The target was a transglycosylase SLT domain-containing protein.

Target sequence: MGITPAYGYNPNIESYKLYAHMKLLNDKQYRCLVTLWNLESKWNPKADNPKSSAYGIPQLLNMSETNPYKQIDLGIKYITYHKIYKGDMCKALERHKKVGHY

Starting minibinder sequence: QSESISEEELIEMLKDFFEAFKRVEEYAKKNNGSEDSPLVRKYKRRLKEILAAILEDYEKQNQ

Predicted complex (target, then binder):
Amino acid sequence: MGITPAYGYNPNIESYKLYAHMKLLNDKQYRCLVTLWNLESKWNPKADNPKSSAYGIPQLLNMSETNPYKQIDLGIKYITYHKIYKGDMCKALERHKKVGHY
Amino acid sequence: QSESISEEELIEMLKDFFEAFKRVEEYAKKNNGSEDSPLVRKYKRRLKEILAAILEDYEKQNQ
Repeated sequence: MGITPAYGYNPNIESYKLYAHMKLLNDKQYRCLVTLWNLESKWNPKADNPKSSAYGIPQLLNMSETNPYKQIDLGIKYITYHKIYKGDMCKALERHKKVGHY
Repeated sequence: QSESISEEELIEMLKDFFEAFKRVEEYAKKNNGSEDSPLVRKYKRRLKEILAAILEDYEKQNQ
């Protein structure tokens, strides 16, 4: 979040990232989540995967939610209650780096 | 997507951020003894910058 407004600044995406930062209250977890969802959707709340039911910023399967901030809530919740990740955004990112999904 | 944010979407965004700020203030009070902490001030400044940019884009789309 410490960027100066310049080329490539998208205030909507910056608002999504700030919302996620405030939900996590942890800089390392925040950085891992930002990287993960950049790989998944480029933080686009309308991202639609043509090969699956993955949708939105977190690219969750069977996602029907269109509100970006509620998508963020659901994505963080998925990682939080996941039996392997147990709330660790960096484990989810590590999984994605190994197999292309989380 | 060439859409600007609508007034209704802006209001909903502000509601979501209001609830998020309440939780951050509670966290700061529990961990730092004050709702007015450097962490809270940092997030408020960042939000102000983002809102200014969003409102500027909104005004351009409505001229």

All structures and binding outcomes described here were computed by a model, and none was measured.

The first design changed binder isoleucine 11 to lysine in helix 1 and proline 38 to alanine in helix 2. Neither original residue had steady contact with the target. The predicted result was a large impairment of binding. The new residues also stayed clear, yet binder Ile50, Ala53 and Ile54 all lost contact with target Pro11, while binder Arg46 gained a hydrogen bond to target His21. An indirect shift of helix 2 may have been responsible.

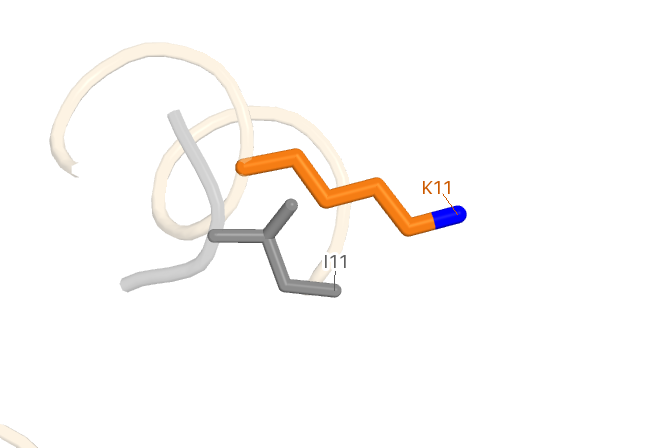
Isoleucine 11 to lysine, with the old side chain gray and the new one orange; target residues, blue in close-ups, are too distant to appear here. Only one of the repeated predictions is pictured each time, with dashes for its possible hydrogen bonds; the discussion ignores those that don't recur across predictions.

Returning to the starting sequence, the next design changed tyrosine 43 to asparagine and leucine 47 to histidine in helix 2. Both had touched target Leu18, and Tyr43 also met target Met22 and Leu25 and hydrogen-bonded to His21. With these edits, the binder's hold was expected to loosen greatly. No reliable bound arrangement emerged, probably because polar side chains suited this largely hydrophobic patch poorly.

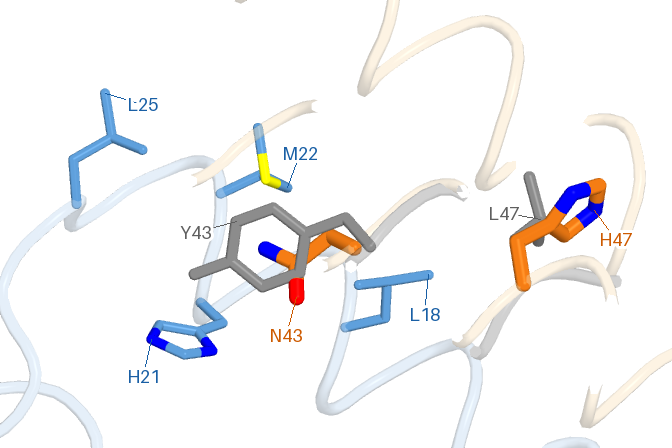
Tyrosine 43 to asparagine and leucine 47 to histidine, with target Leu18, His21, Met22 and Leu25.

Farther along helix 2, isoleucine 50 was changed to valine and isoleucine 54 to lysine. Both had rested against target Pro11, and Ile50 also reached Glu14, Ser15 and Leu18. Predicted affinity declined sharply, so the starting design was retained. Val50 kept only Ser15 and Leu18, and Lys54 exchanged Pro11 for a hydrogen bond to target Asn12. That bond apparently could not replace the lost nonpolar contact.

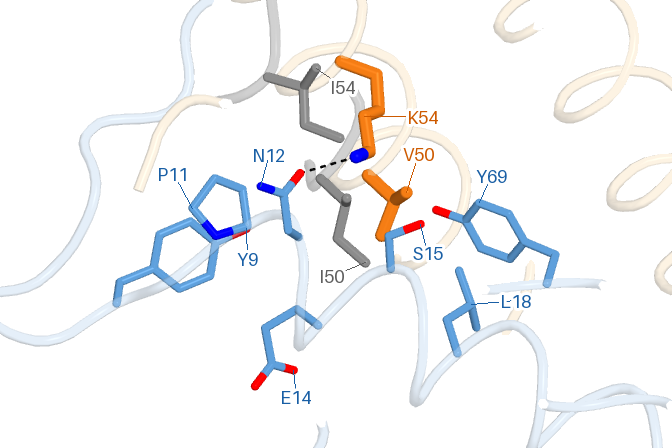
Isoleucine 50 to valine and isoleucine 54 to lysine, near target Pro11, Asn12, Glu14, Ser15 and Leu18.

Next came aspartate 16 to glycine in helix 1 and arginine 46 to lysine in helix 2. Asp16 had touched target Tyr69, while Arg46 lay against target Leu18 and formed a salt bridge with Glu14. Modelled binding surpassed that of the starting design, and both edits were carried forward. Gly16 only grazed target Tyr19, and Lys46 kept Leu18 without the salt bridge. These contacts did not explain the gain.

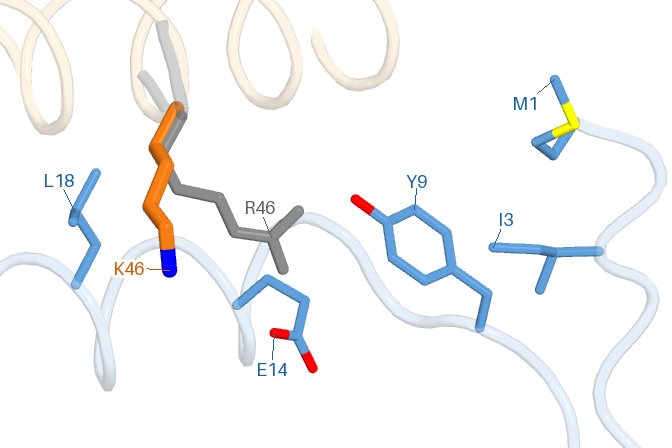
Arginine 46 to lysine, near target Tyr9, Glu14 and Leu18.

The following design changed glutamate 3 to glutamine and glycine 16 to leucine. Glu3, in the binder's opening loop, had made a backbone hydrogen bond to target Asn12, and Gly16 had brushed target Tyr19. The predicted effect on binding was unfavorable, and the edits were dropped. Leu16 reached target Tyr19 and Tyr69, and binder Glu12 formed a salt bridge with target Lys70. However, Gln3 lost Asn12 and binder Ile50 left target Pro11, which may have outweighed those additions.

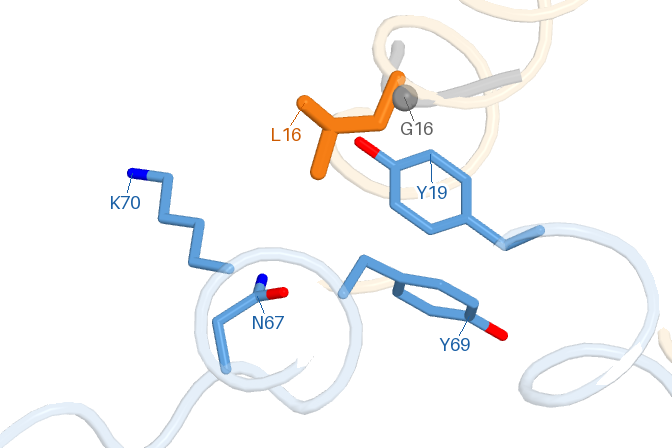
Glycine 16 to leucine, with target Tyr19, Asn67, Tyr69 and Lys70.

In helix 1, phenylalanine 17 was changed to methionine and phenylalanine 21 to alanine. Phe17 had nestled among target Ser15, Leu18, Tyr19 and Met22, and Phe21 also touched Met22. The prediction was a severe impairment relative to the best design so far. The binder could not be placed with confidence, suggesting that one or both rings supplied hydrophobic bulk that a flexible chain and a methyl group could not replace.

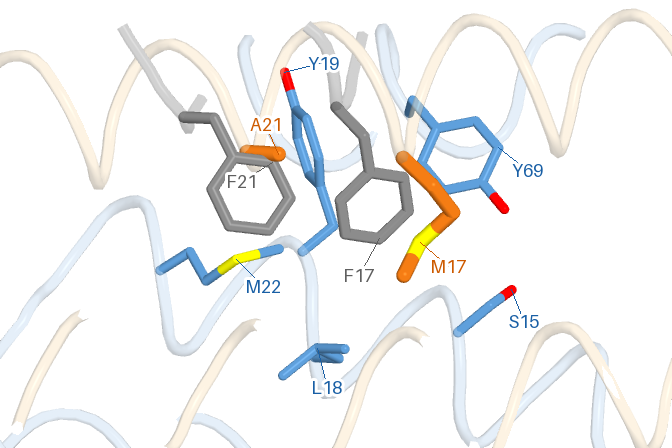
Phenylalanine 17 to methionine and phenylalanine 21 to alanine, with target Ser15, Leu18, Tyr19, Met22 and Tyr69.

Another design paired glutamate 3 to isoleucine with phenylalanine 21 to tryptophan, replacing partners of target Asn12 and Met22, respectively. With both present, the modelled hold loosened, and neither was kept. Trp21 still met Met22, and binder Arg23 gained a hydrogen bond to the backbone of target Lys23. As in the Gln3 design, though, the Asn12 bond and binder Ile50's contact with target Pro11 disappeared, hinting that Glu3 helped seat this end of the binder.

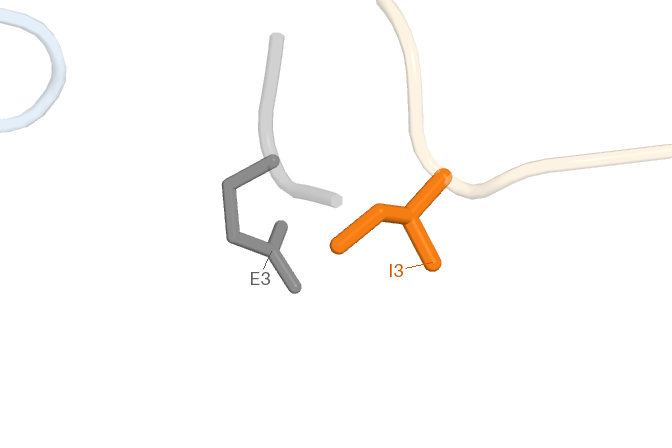
Glutamate 3 to isoleucine, with the old binder overlaid on the new pose and no target residue near enough to draw.

Arginine 23 was then changed to histidine in helix 1, and lysine 42 to glutamate in helix 2. Arg23 had pressed against the similarly charged target Lys23, whereas Lys42 had no steady partner. Computed binding exceeded that of the best design so far, and both edits were adopted. His23 hydrogen-bonded to the Lys23 backbone and touched target Lys23 and Leu25, while Glu42 stayed off the interface. A mostly neutral histidine plausibly relieved repulsion, although Glu42 may also have contributed.

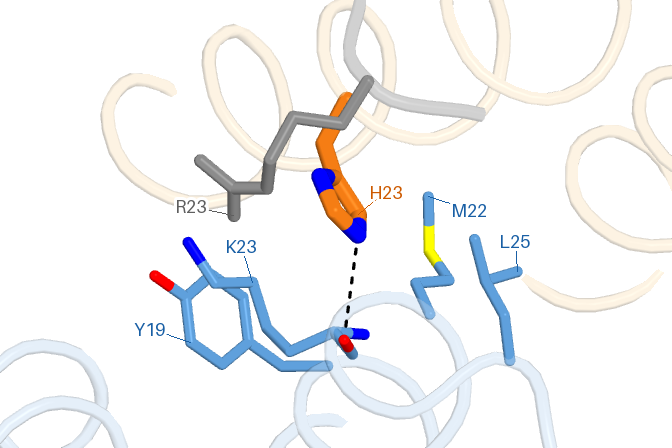
Arginine 23 to histidine, with target Tyr19, Met22, Lys23 and Leu25.

The next edits were alanine 20 to isoleucine and histidine 23 to aspartate. Ala20, in helix 1, had faced target Tyr19 and Met22, and His23 had engaged Lys23 and Leu25. The predicted effect was negligible, and the edits were set aside. Ile20 added target Lys23 to its contacts, while Asp23 had no lasting contact. Either isoleucine compensated, or avoiding positive charge at position 23 mattered more than histidine's particular interactions.

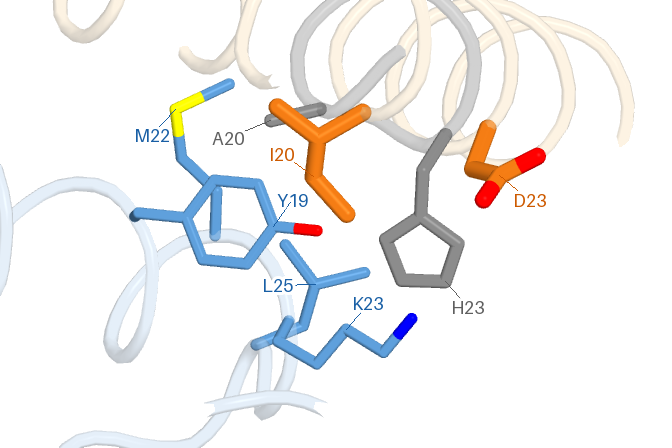
Alanine 20 to isoleucine and histidine 23 to aspartate, with target Tyr19, Met22, Lys23 and Leu25.

Isoleucine 5 to glutamate was combined with phenylalanine 21 to tyrosine. Ile5, in the opening loop, had skimmed target Asn12, and Phe21 had contacted Met22. A large impairment was predicted, with no dependable bound structure. The added hydroxyl may have been poorly accommodated near Met22, or the new charge may have disturbed the loop. The two effects could not be separated.

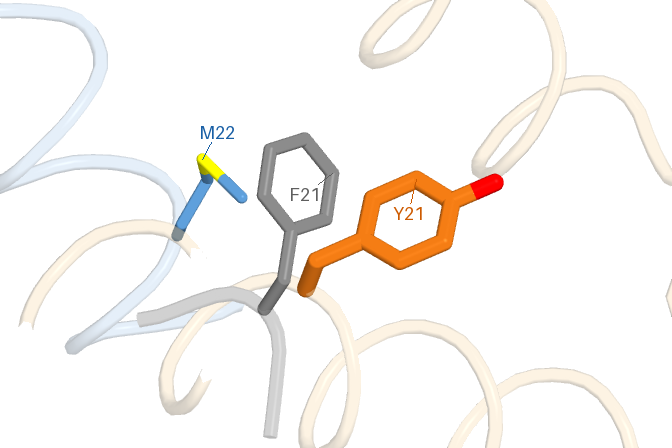
Phenylalanine 21 to tyrosine, beside target Met22.

Glutamate 12, which touched target Asn67 from helix 1, was changed to leucine, and binder lysine 46, which touched target Leu18, to tyrosine. The binder's hold was expected to stay about the same, so neither edit was retained. Both replacements kept those partners, and binder Tyr43 gained a hydrogen bond to target His21. Charge appeared dispensable at these two positions.

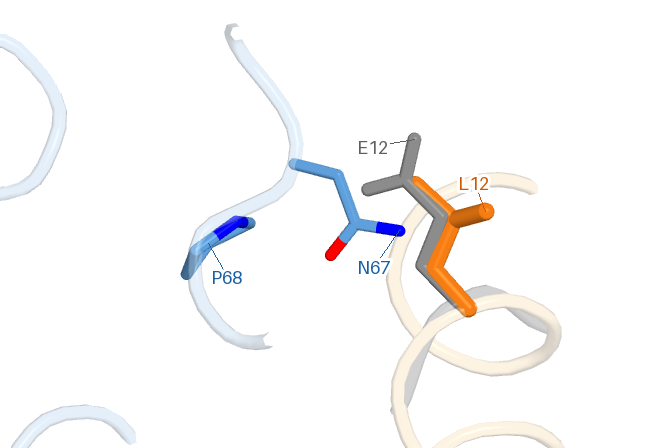
Glutamate 12 to leucine, with target Asn67 and Pro68.

Binder lysine 46 to tyrosine was tried again, now with isoleucine 50 to aspartate. Both old residues had met target Leu18, and Ile50 also spanned Pro11, Glu14 and Ser15. Predicted affinity fell steeply, and no trustworthy complex was obtained. Since Tyr46 had been tolerated in the previous design, Asp50 was the likelier cause: it would put a negative charge against nonpolar side chains and near the negative Glu14.

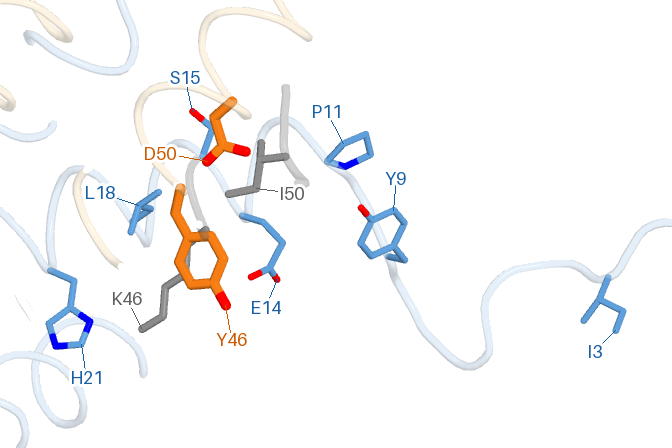
Lysine 46 to tyrosine and isoleucine 50 to aspartate, near target Pro11, Glu14, Ser15 and Leu18.

A single edit followed, leucine 47 to phenylalanine, at a helix 2 position resting against target Leu18. Predicted binding surpassed that of the best design so far, and the edit was carried forward. Phe47 made only glancing contact with Leu18, so direct contacts did not account for the improvement. The larger ring may instead have braced the binder's helices against each other.

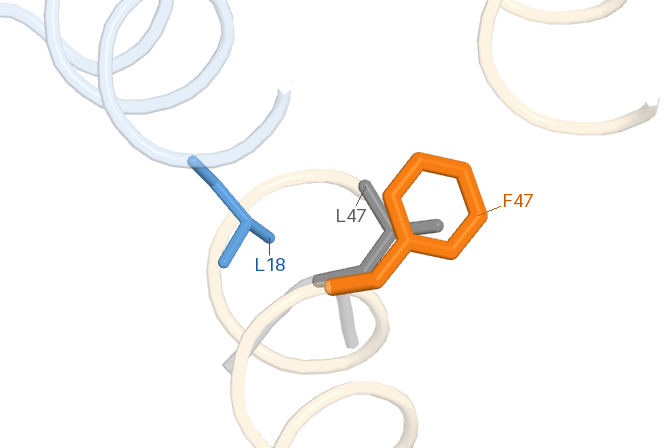
Leucine 47 to phenylalanine, beside target Leu18.

The next design changed methionine 13 to asparagine in helix 1 and isoleucine 54 to alanine in helix 2. These residues had covered target Tyr69 and Pro11, respectively. The computed effect was strongly unfavorable. Asn13 kept Tyr69 and hydrogen-bonded to target Asn67, but Ala54 scarcely reached Pro11, and binder Glu3 and Glu12 lost their partners. Removing hydrophobic bulk probably cost more than was recovered by binder Phe47 and Ala53 settling against target Leu18 and Tyr9.

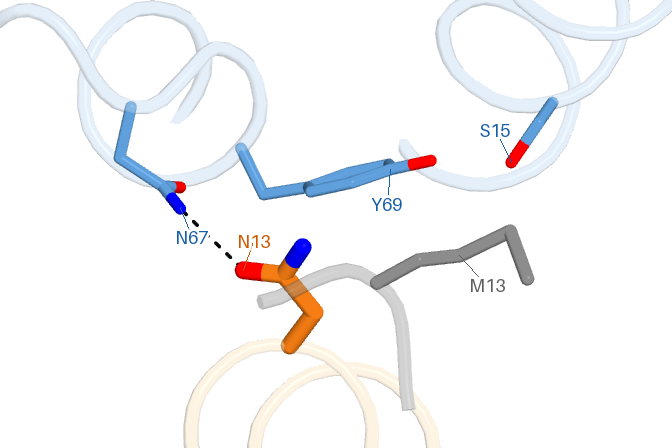
Methionine 13 to asparagine, with target Ser15, Asn67 and Tyr69.

Lysine 29 was changed to leucine in helix 1, and aspartate 57 to glutamate in helix 2. Lys29 had no steady target contact, and Asp57 only brushed target Pro11. The prediction was a probable wash, and the edits were dropped. Neither new residue engaged the target, consistent with both lying outside the main interface.

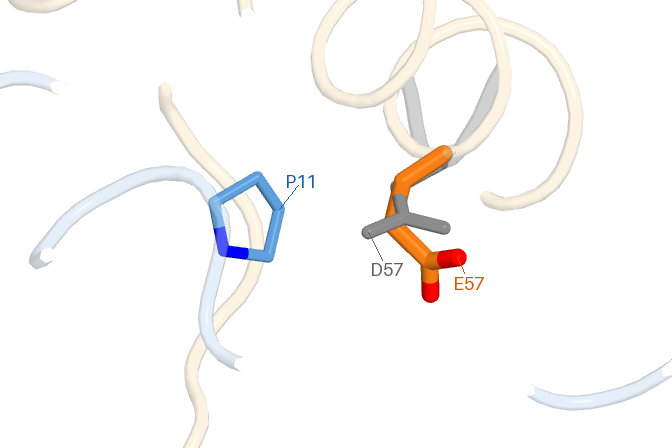
Aspartate 57 to glutamate, near target Pro11.

Glycine 16 to methionine was paired with alanine 53 to leucine. Gly16 had lightly touched target Tyr19, and Ala53 had sat against Pro11. With these edits, the modelled hold was essentially unchanged, and they were not adopted. Met16 reached target Tyr19, Tyr69 and Lys70, Leu53 added target Tyr9, and binder Phe47 closed on Leu18, while binder Glu12 lost Asn67. Extra contact around the rim seemed to offer little.

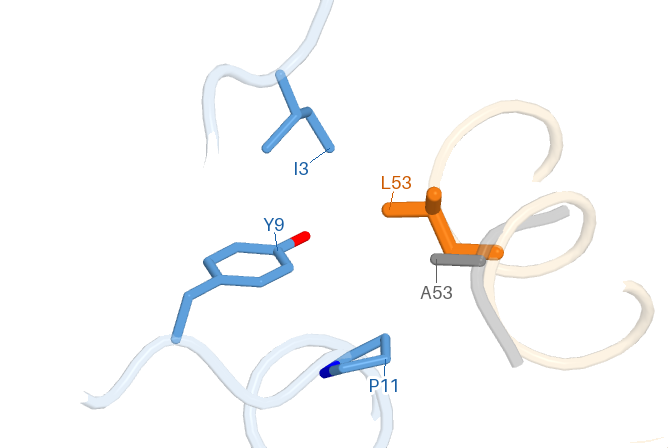
Alanine 53 to leucine, with target Ile3, Tyr9 and Pro11.

In the opening loop, serine 2, which had grazed target Asn10 and Pro11, was changed to methionine. Predicted affinity held steady, and serine was retained. Met2 made only faint contact with target Asn10, Asn12 and Tyr16, probably burying too little surface to matter.

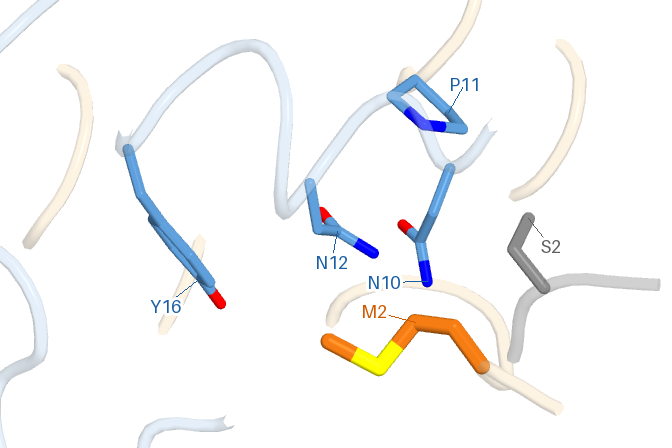
Serine 2 to methionine, with target Asn10, Pro11, Asn12 and Tyr16.

In helix 2, isoleucine 54 was changed to valine and glutamate 59 to lysine. Ile54 had leaned on target Pro11, and Glu59 had no steady partner. Computed binding resembled that of the best design so far, which stayed in place. Val54 preserved the Pro11 contact and Lys59 remained clear, suggesting that a smaller branched hydrophobic residue sufficed at position 54.

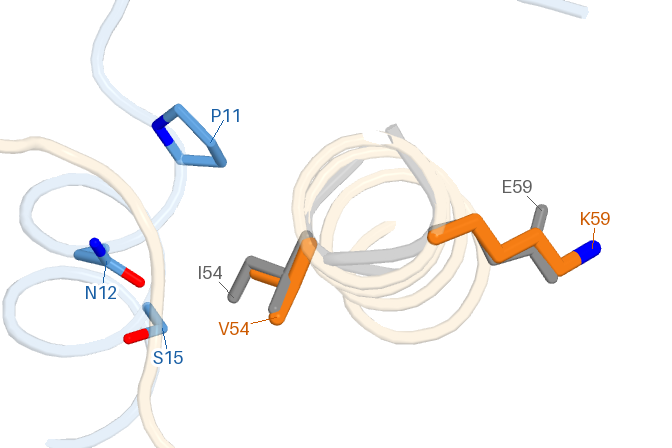
Isoleucine 54 to valine and glutamate 59 to lysine, with target Pro11, Asn12 and Ser15.

The best design overall carried aspartate 16 to glycine, arginine 23 to histidine, lysine 42 to glutamate, arginine 46 to lysine and leucine 47 to phenylalanine. It was predicted to bind far better than the starting design.

Final sequence: QSESISEEELIEMLKGFFEAFKHVEEYAKKNNGSEDSPLVREYKRKFKEILAAILEDYEKQNQ

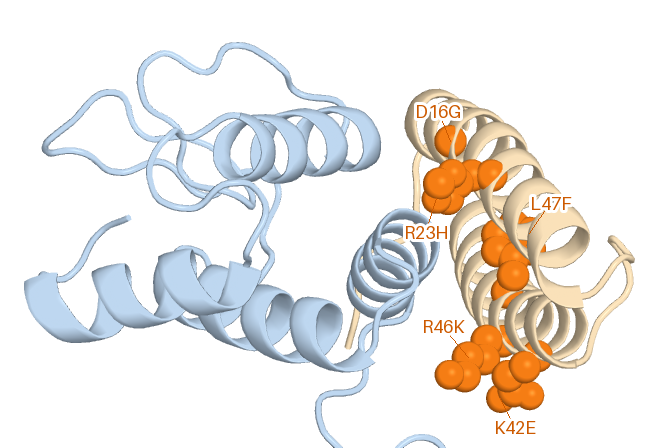
The final complex, with the target pale blue, the binder pale orange and the side chains that differ from the start as orange spheres.

The predictions favored a binder with a hydrophobic face covering target Pro11, Leu18, Tyr19, Met22, Leu25 and Tyr69. Aromatic Phe17, Phe21 and Tyr43 carried that face, together with nonpolar Met13 and branched Ile50 and Ile54, although valine also served at 54. Designs that put polar residues or alanine at these positions fared much worse, though always with a second edit present. Phenylalanine at 47 was the only improvement isolated by a single edit.

Around the edges, the predictions favored keeping binder Glu3 near target Asn12 and avoiding a positive side chain opposite target Lys23. Binder positions 12, 16, 46 and 53 accepted varied side chains, but added bulk there brought no predicted gain. Designs that drew Ile50 away from target Pro11 were consistently disfavored, even when they gained a hydrogen bond or salt bridge elsewhere.